Side-chain replacements in an antibody Fv against a bacterial Smr/MutS family protein

The target was a bacterial Smr/MutS family protein, or possibly one domain of it, with the sequence: MSKGHLQIDARIDLHGRRVADAHQAVHDFLKRAHGEGACVVLIVTGKGGARPGTGSAFSDGEIGILRRQAPLWLADPRLRHVVAAFGEASPTHGGAGALYVRLRRR

The starting Fv, with its heavy chain (HC) and light chain (LC) each numbered sequentially, was: VH: QVQLQQSGPELVKPGASVKISCKASGYTNTFQFMNWVKQRPGQGLEWIGRINLKNGYINYSEKFKGKATLTADKSSSTAYMHLSSLTSVDSAVYFCARDDNENYPEGLLAYWGQGTSVTVSS VL: DILLTQSPAILSVSPGERVSLSCRASQSVYDYLHWYQQRTNGSPRPLIKYTYQLASGIPSRFSGSGSGTDFTLNINSVESEDIADYFCQQGYSPSTTFGAGTKLELK

A model of the two together, with the target as the first chain:
Amino acid sequence: MSKGHLQIDARIDLHGRRVADAHQAVHDFLKRAHGEGACVVLIVTGKGGARPGTGSAFSDGEIGILRRQAPLWLADPRLRHVVAAFGEASPTHGGAGALYVRLRRR
Amino acid sequence: QVQLQQSGPELVKPGASVKISCKASGYTNTFQFMNWVKQRPGQGLEWIGRINLKNGYINYSEKFKGKATLTADKSSSTAYMHLSSLTSVDSAVYFCARDDNENYPEGLLAYWGQGTSVTVSS
Amino acid sequence: DILLTQSPAILSVSPGERVSLSCRASQSVYDYLHWYQQRTNGSPRPLIKYTYQLASGIPSRFSGSGSGTDFTLNINSVESEDIADYFCQQGYSPSTTFGAGTKLELK
């Protein structure tokens, strides 16, 4: 049962950020956290109100975009030396609205 | 709620040193920076530096290297700033300020102390 | 260091007026632009975070806009409690910086 006892070394909350700004923020965050020796970090995207088949507020639609886009950003080849793995966070750390990211050792 | 309590006012002579404390409550153990900010009377805000309370890493503004020294005591959740070789331009209110832990590397100063007045007079 | 230029330095307005305060960065800071309010003898407090997000406890008459290098703080109907200094701050660089401030006063 490894999910519930991960030590989170750093966190960034992308909720309410525009997509382009959030993309830049994720890159900046991961490079800096990796350089400072973080091992596991948390990226909070929010769950989004734009689940398939639901009506949602305008801001909720943008949150859904962040949730869908963040995994693609983590797969960026420029981050291959930084990102070892990532996956959905436990319910305690935000579930579908957040991602654990394991960083490579230097 | 995070609260930051700073040490009291200081009246010192030129050439002296002073050490200001900032005690935090409501602390969490993620990447947390305690920042220090200077404000001269009627002037704007100048960032001095920050210390990571978890691992002790420090970033200084170039302007304050050699003037300010940042330390912390994790067991008491207290950050310190030592100011050396004081002159009249060092007379100011000094604030500690802390991020909200959730927005790294954005530099947001979410919580501020009440300020510590330092007066350098001959 | 990233220079932040605030204008105007002093703004005098009548109660109920709409005001806009400018902050310009010497290079892009993306959305890492924060606004603070400081009343006389008080500590600064967050007002707007990440360009446009209202900080906790701040009235909805405040709003922020902009991106990159050009940012604006708006107050859609000034109240007497809004008399204060307003500072922008960039959090993009490891060496964070502040603007010189705008002093808001009522006529």
């Amino acid at each position: 049962m490894s999910k519930g006892h991960l030590q989170i070394d750093a966190r960034i909350d992308l909720h309410g950020r525009r997509v382009a700004d959030a993309h830049q923020a994720v890159h900046d965050f991961l490079k800096r956290a990796h350089g400072e020796g973080a091992c596991v970090v948390l990226i909070v995207t929010g769950k989004g109100g734009a689940r398939p088949g639901t009506g949602s507020a305008f801001s909720d639609g943008e949150i859904g975009i962040l949730r869908r886009q963040a995994p693609l950003w983590l797969a960026d080849p420029r981050l291959r030396h930084v990102v070892a793995a990532f996956g959905e966070a436990s319910p305690t750390h935000g579930g579908a609205g957040a991602l654990y990211v394991r960083l490579r050792r230097r | 709620q995070v609260q930051l309590q700073q040490s009291g006012p200081e009246l010192v002579k030129p050439g002296a040193s002073v050490k200001i404390s900032c005690k935090a409550s409501g602390y969490t153990n993620t990447f947390q920076f305690m920042n220090w900010v200077k404000q001269r009377p009627g002037q704007g805000l100048e960032w001095i530096g920050r210390i990571n309370l978890k691992n002790g890493y420090i970033n200084y503004s170039e302007k304050f290297k050699g003037k300010a020294t940042l330390t912390a005591d994790k067991s008491s959740s207290t950050a310190y700033m030592h100011l050396s070789s004081l002159t009249s331009v060092d007379s100011a209110v000094y604030f500690c300020a802390r991020d909200d832990n959730e927005n790294y590397p954005e530099g947001l100063l979410a919580y501020w102390g009440q300020g510590t007045s330092v007066t350098v007079s001959s | 260091d990233i220079l932040l230029t605030q204008s105007p330095a002093i703004l005098s307005v009548s109660p109920g007026e709409r005001v806009s305060l400018s902050c310009r960065a010497s290079q892009s800071v993306y959305d890492y632009l924060h606004w603070y309010q400081q009343r006389t003898n008080g500590s600064p407090r967050p007002l707007i975070k990440y360009t446009y997000q209202l900080a906790s406890g701040i009235p909805s008459r405040f709003s922020g806009s902009g991106s990159g290098t050009d940012f604006t703080l708006n107050i859609n109907s000034v109240e007497s409690e809004d008399i204060a200094d307003y500072f922008c701050q960039q959090g993009y660089s490891p060496s964070t910086t502040f603007g010189a401030g705008t002093k808001l006063e009522l006529k």

All structures and outcomes here reflect a prediction model's reading of the interface, and none was measured in a laboratory.

The first candidate, HC Y104R with LC Y50H, was a poorer predicted binder than the starting design, which served as the reference. Tyrosines in CDR-H3 and CDR-L2 gave way to more polar side chains. Neither design could be placed reliably on the target, so no contacts explained the difference.

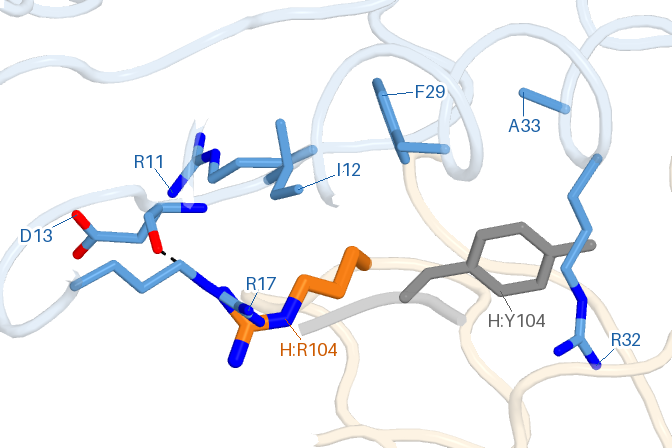
HC Y104R near target R11, F29 and R32, with the old side chain in gray, the new one in orange and target residues in blue. Only one of the repeated predictions is pictured each time, with dashes for its possible hydrogen bonds; the text follows the consensus of the predictions, so the two can differ.

HC P105S with LC Y52R/Y92W was predicted to be harmful. These replacements removed a rigid proline from CDR-H3, put a positive charge in CDR-L2 and enlarged a ring in CDR-L3. The binding mode remained uncertain, and the starting design stayed the reference.

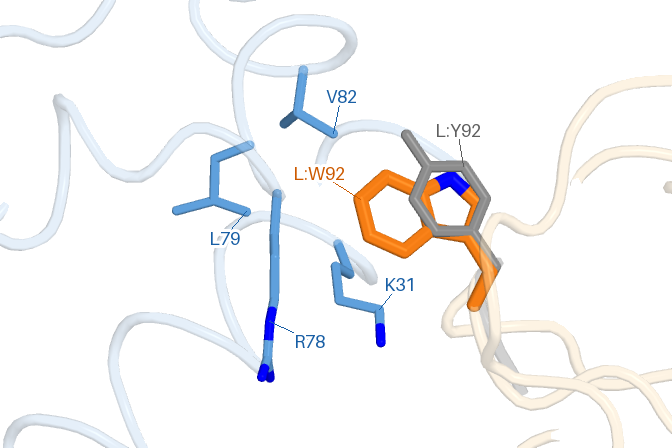
LC Y92W near target K31, R78, L79 and V82, with the old binder laid onto the new pose.

LC Y30K/Y32E/Y50P gave a poorer predicted binder and was dropped. Two CDR-L1 tyrosines became charged residues and one in CDR-L2 became proline. Tyrosine offers both a flat surface and a hydrogen-bonding hydroxyl, but without a dependable model of the complex, the cost could not be traced to either.

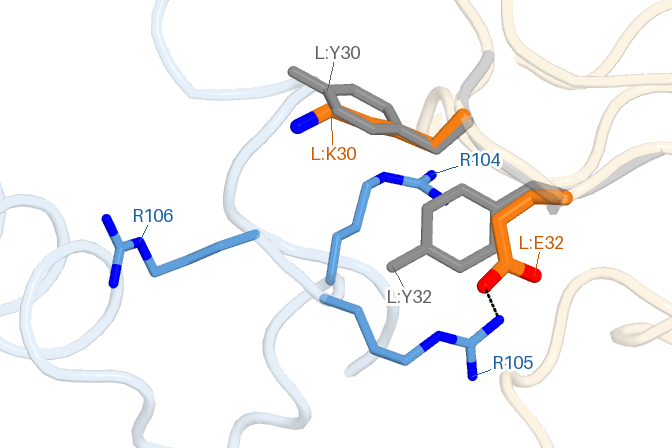
LC Y30K/Y32E near target R104, R105 and R106, with the old binder laid onto the new pose.

LC D31S/Y92R produced a far better predicted binder and became the reference. The Fv now had a well-defined placement. In CDR-L1, LC S31 rested against target D21, where the original aspartate would presumably have met repulsion. In CDR-L3, LC R92 formed a backbone hydrogen bond to target R32. Because the replacements arrived together, neither could be credited alone.

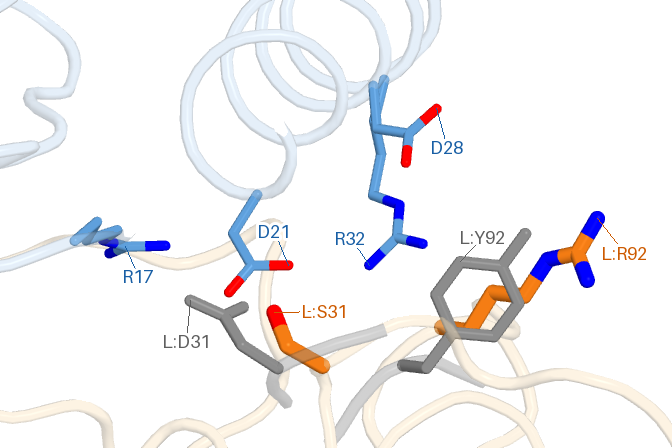
LC D31S/Y92R with target R17, D21, D28 and R32.

LC S95P was predicted to be helpful and was carried forward. Neither serine nor proline at this CDR-L3 position kept a consistent contact with the target, and the backbone hydrogen bond from HC P105 to target R32 disappeared. The contacts therefore did not explain the gain. Proline restricts the backbone and may have steadied the loop.

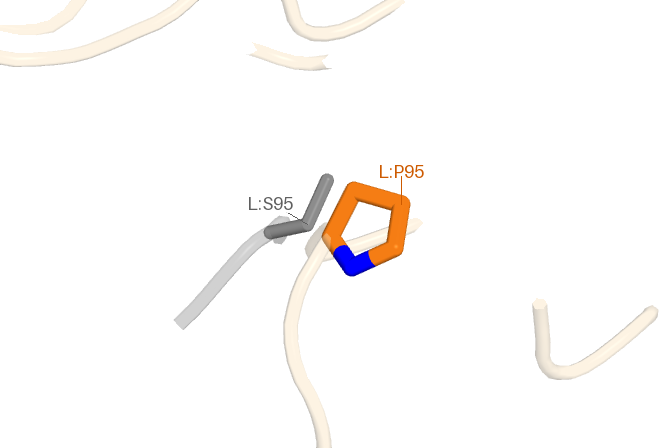
LC S95P, with no target residue close enough to be drawn.

HC F31L/Y104L with LC G91H made a poorer predicted binder and was discarded. In CDR-H1, HC F31 had lain against target E36, G37 and A38 and shared a main-chain hydrogen bond with target D9, whereas leucine held none of these. HC L104 kept the tyrosine's packing on target F29 and R32 but lost target A10 and the main-chain bond with target R11. LC H91 gave up glycine's faint contact with target R32. Elsewhere, LC R92 gained a salt bridge with target D28, while HC K54 lost one with target D9. Leucine plausibly filled these sites less well than aromatic rings, although no replacement was isolated.

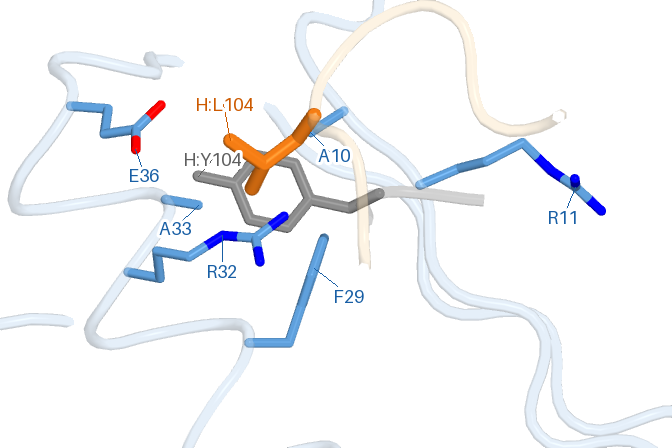
HC Y104L with target A10, R11, F29, R32, A33 and E36.

With HC P105G, the Fv was a better predicted binder, and this candidate became the reference. Proline had made no lasting target contact in the preceding reference, while glycine restored the backbone hydrogen bond to target R32. Its small size and conformational freedom probably let CDR-H3 settle against the arginine. LC S31 also went from packing against target D21 to hydrogen bonding with it.

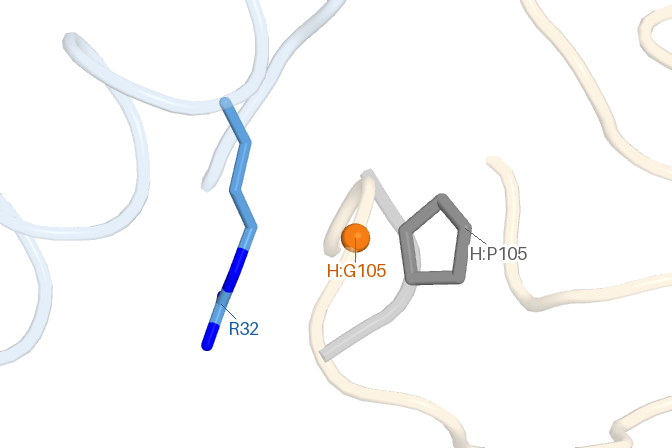
HC P105G beside target R32.

HC N52L/E102N/E106Q was predicted to be helpful, and all three replacements were kept. HC E102 had shared a main-chain hydrogen bond with target D13 while holding a like charge close to it. Asparagine kept the bond and presumably relieved the repulsion. HC Q106 exchanged glutamate's salt bridge with target R17 for a hydrogen bond and added packing against target I12. In CDR-H2, HC L52 just grazed target E36, where asparagine had made no regular contact. The hydrogen bond to the target D9 backbone passed from HC F31 to HC N29, and LC S31 returned to packing against target D21. The set thus gained despite losing a salt bridge, though the share of each replacement was unknown.

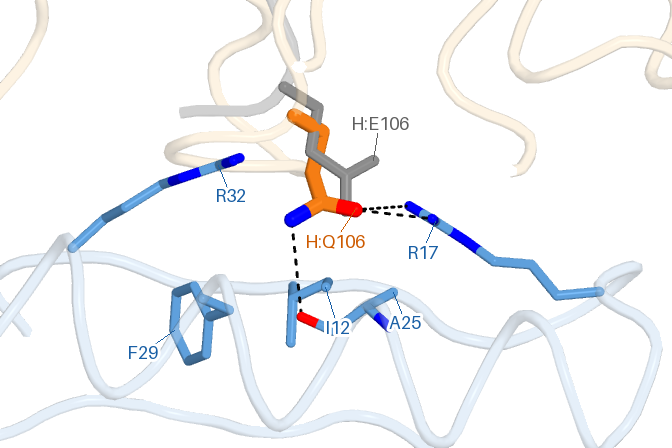
HC E106Q with target I12, R17, A25, F29 and R32.

HC G56S/G107Y with LC Y32N was predicted to be harmful and was set aside. LC Y32 had both packed against target D28 and hydrogen bonded to it, and the shorter asparagine did neither. HC Y107 only brushed target R32, and HC position 56 stayed out of contact. LC Y52 exchanged several contacts around target R17, R18 and D21 for a different bond to target R18. LC R92 gained a salt bridge with target D28 but approached the like charge of target R32. The lost tyrosine contacts were a likely, though unproven, cause.

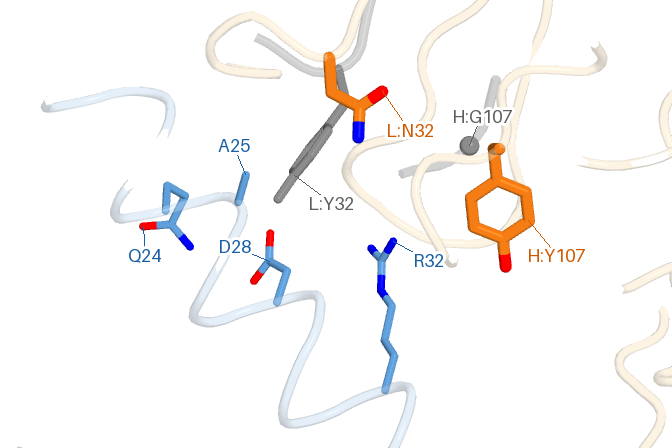
LC Y32N and HC G107Y with target Q24, A25, D28 and R32.

HC F33H was predicted to be harmless but brought no gain, so the reference stood. Phenylalanine in CDR-H1 had packed against target E36, and histidine hydrogen bonded to it instead. HC Y104 gained packing on target R32, while HC N29 and LC Q53 lost hydrogen bonds and LC Y52 left target F58. The site apparently accepted either ring.

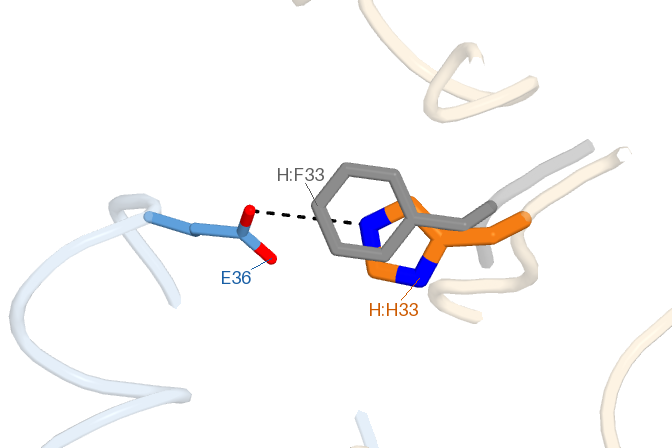
HC F33H beside target E36.

A poorer predicted binder came from HC N29I with LC Q53Y, which were not retained. Isoleucine, lacking a polar side chain, lost the hydrogen bond to the target D9 backbone. LC Q53 had packed against target G16 and bonded to its backbone, whereas tyrosine lay against target R17 and bonded to the target R18 backbone. Neighboring LC Y52 lost those same contacts and its bond to target D21, suggesting that the new ring displaced an already useful one.

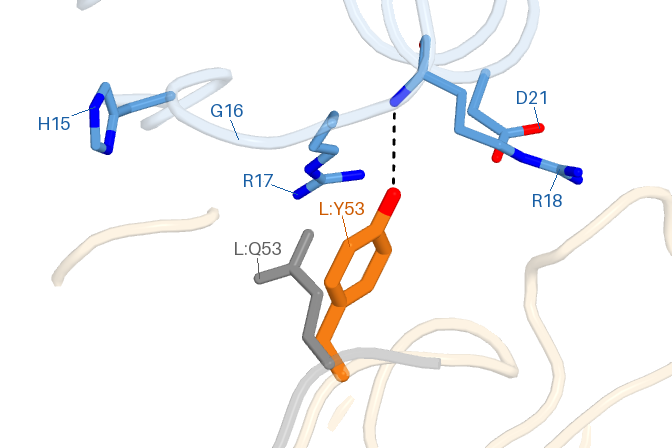
LC Q53Y with target H15, G16, R17, R18 and D21.

HC N101P left predicted binding about the same and was not adopted. Both asparagine and proline made only marginal contact with target R11. This CDR-H3 position seemed to tolerate a constrained backbone without benefiting from it.

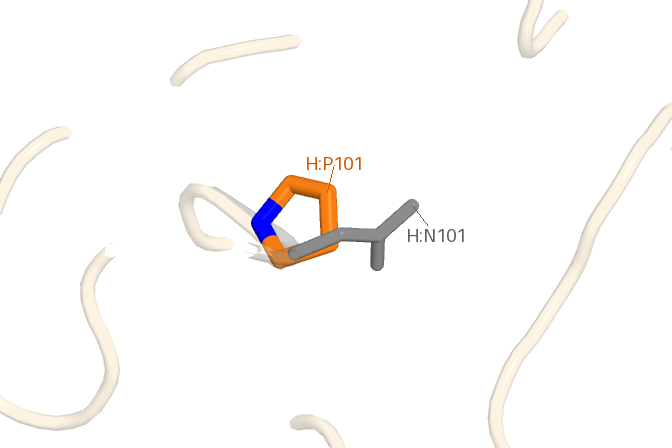
HC N101P, with no target residue close enough to be drawn.

HC R50E was predicted to be very harmful and was rejected. The CDR-H2 arginine had formed a salt bridge with target E36, and with glutamate there the complex no longer had a reliable arrangement. Reversing the charge probably turned an anchoring attraction into repulsion.

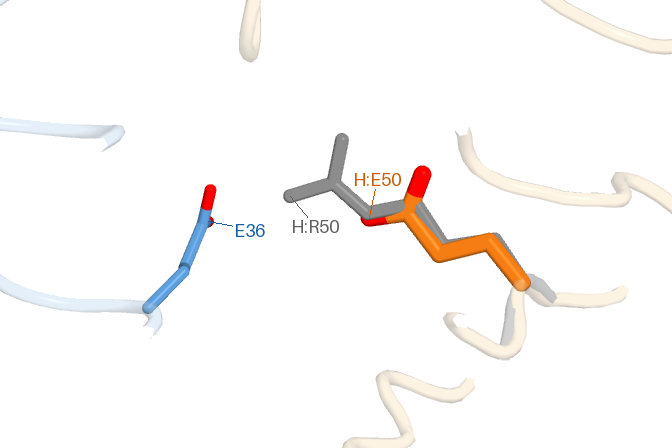
HC R50E near target E36, with the variant laid onto the earlier design's pose.

Together, HC F33H/N101P and LC T51A were predicted to be harmless, though no improvement on the reference, which was kept. HC H33 again traded packing for a hydrogen bond to target E36, and HC P101 skimmed target R11. LC position 51 in CDR-L2 stayed clear of the target as either residue. Combining the two tolerated HC replacements revealed no hidden benefit.

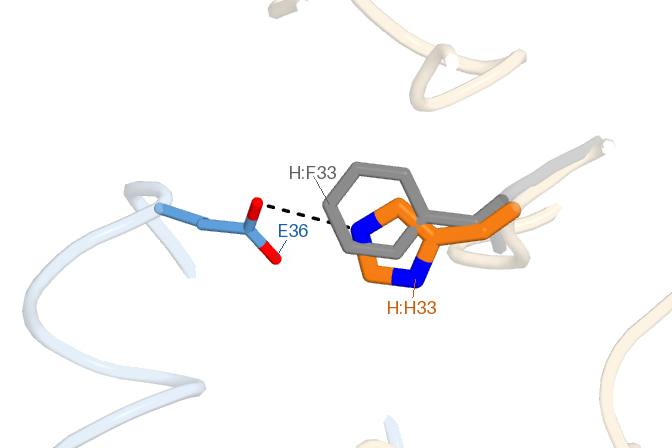
HC F33H beside target E36.

HC T30D gave neither a better nor a poorer predicted binder, and the reference was unchanged. Neither side chain at this CDR-H1 position engaged the target consistently. Target D9 lost its hydrogen bond from HC N29 and its salt bridge with HC K54, perhaps because of the added negative charge. The unchanged outcome suggested that these contacts were dispensable.

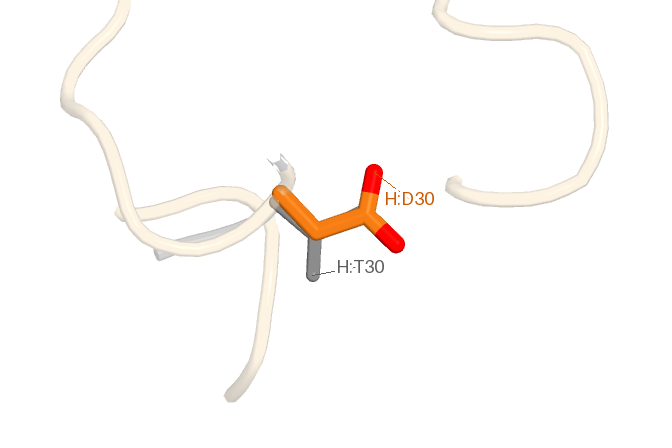
HC T30D, with no target residue close enough to be drawn.

HC G105E yielded a far poorer predicted binder and was not kept. Glycine's backbone hydrogen bond to target R32 vanished, and glutamate only grazed target R17 and R32 despite their opposite charge. The Fv shifted, losing the bonds from HC N102 to target D13, HC N103 to target R17 and HC N29 to target D9. There was probably too little room for a long side chain.

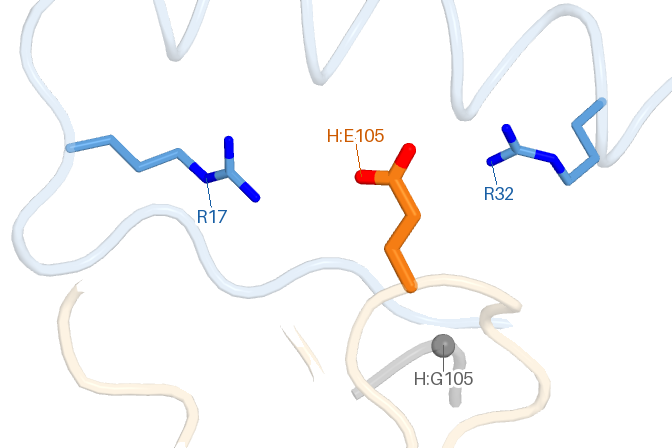
HC G105E near target R17 and R32, with the old binder laid onto the new pose.

HC Y57I/G105R with LC Q53T was predicted to be strongly harmful, leaving the reference in place. HC R105 kept the backbone hydrogen bond to target R32, packed against target R32 and E36, and formed a salt bridge with the latter. In CDR-H2, HC I57 lay against target E36 as tyrosine had, while LC T53 lost glutamine's bond to target G16. HC N29, HC F31 and LC Y52 also lost contacts, and LC R92 neared the like charge of target R32. Crowding at HC position 105 would agree with the glutamate result, but the other replacements could have contributed.

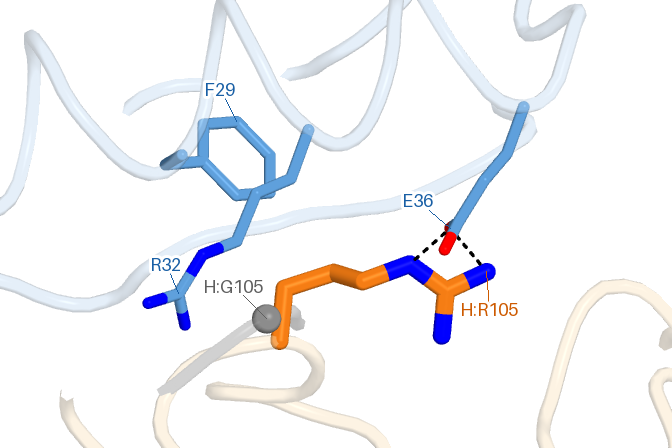
HC G105R with target F29, R32 and E36.

The best design carried HC N52L/E102N/P105G/E106Q and LC D31S/Y92R/S95P. It was a far better predicted binder than the starting Fv, with a confidently modelled interface and the sequence: VH: QVQLQQSGPELVKPGASVKISCKASGYTNTFQFMNWVKQRPGQGLEWIGRILLKNGYINYSEKFKGKATLTADKSSSTAYMHLSSLTSVDSAVYFCARDDNNNYGQGLLAYWGQGTSVTVSS VL: DILLTQSPAILSVSPGERVSLSCRASQSVYSYLHWYQQRTNGSPRPLIKYTYQLASGIPSRFSGSGSGTDFTLNINSVESEDIADYFCQQGRSPPTTFGAGTKLELK

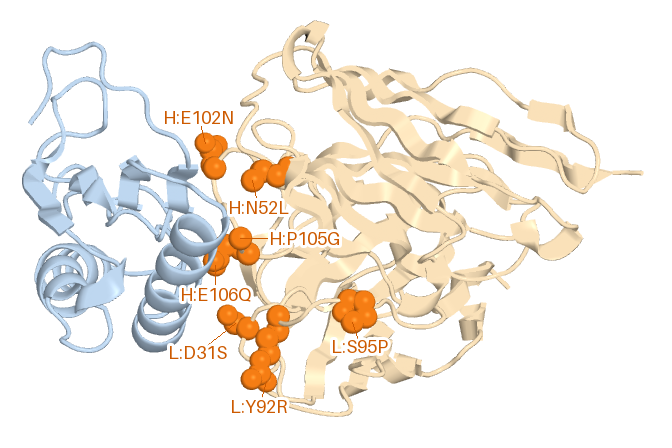
The final complex, with the target in pale blue, the binder in pale orange and side chains that differ from the start as orange spheres.

The predictions favored a binder that paired its CDR-H3 backbone with the target strand, through HC N102 at target D13 and HC Y104 at target R11, and held a positive charge, HC R50, against target E36. The clearest single-position preferences were for that arginine and for glycine at HC 105, beside target R32. Aromatic side chains supplied much of the modelled packing: HC F31 around target E36 to A38, HC Y104 on target A10, F29 and A33, LC Y32 on target D28, and LC Y52 on target R17, R18, D21 and F58. Evidence from combined replacements also favored neutral polar residues at LC 31 and 53 and HC 102 and 106, along with arginine at LC 92. Proline at LC 95 was predicted to help without touching the target.

The predictions argued against acidic side chains facing target D13, D21 or E36, long side chains at HC 105, and smaller substitutes for the aromatics at HC 31, HC 104 and LC 32. They allowed some variation at HC 30, 33 and 101 and LC 51. A new salt bridge did not ensure better predicted binding when established contacts were lost alongside it.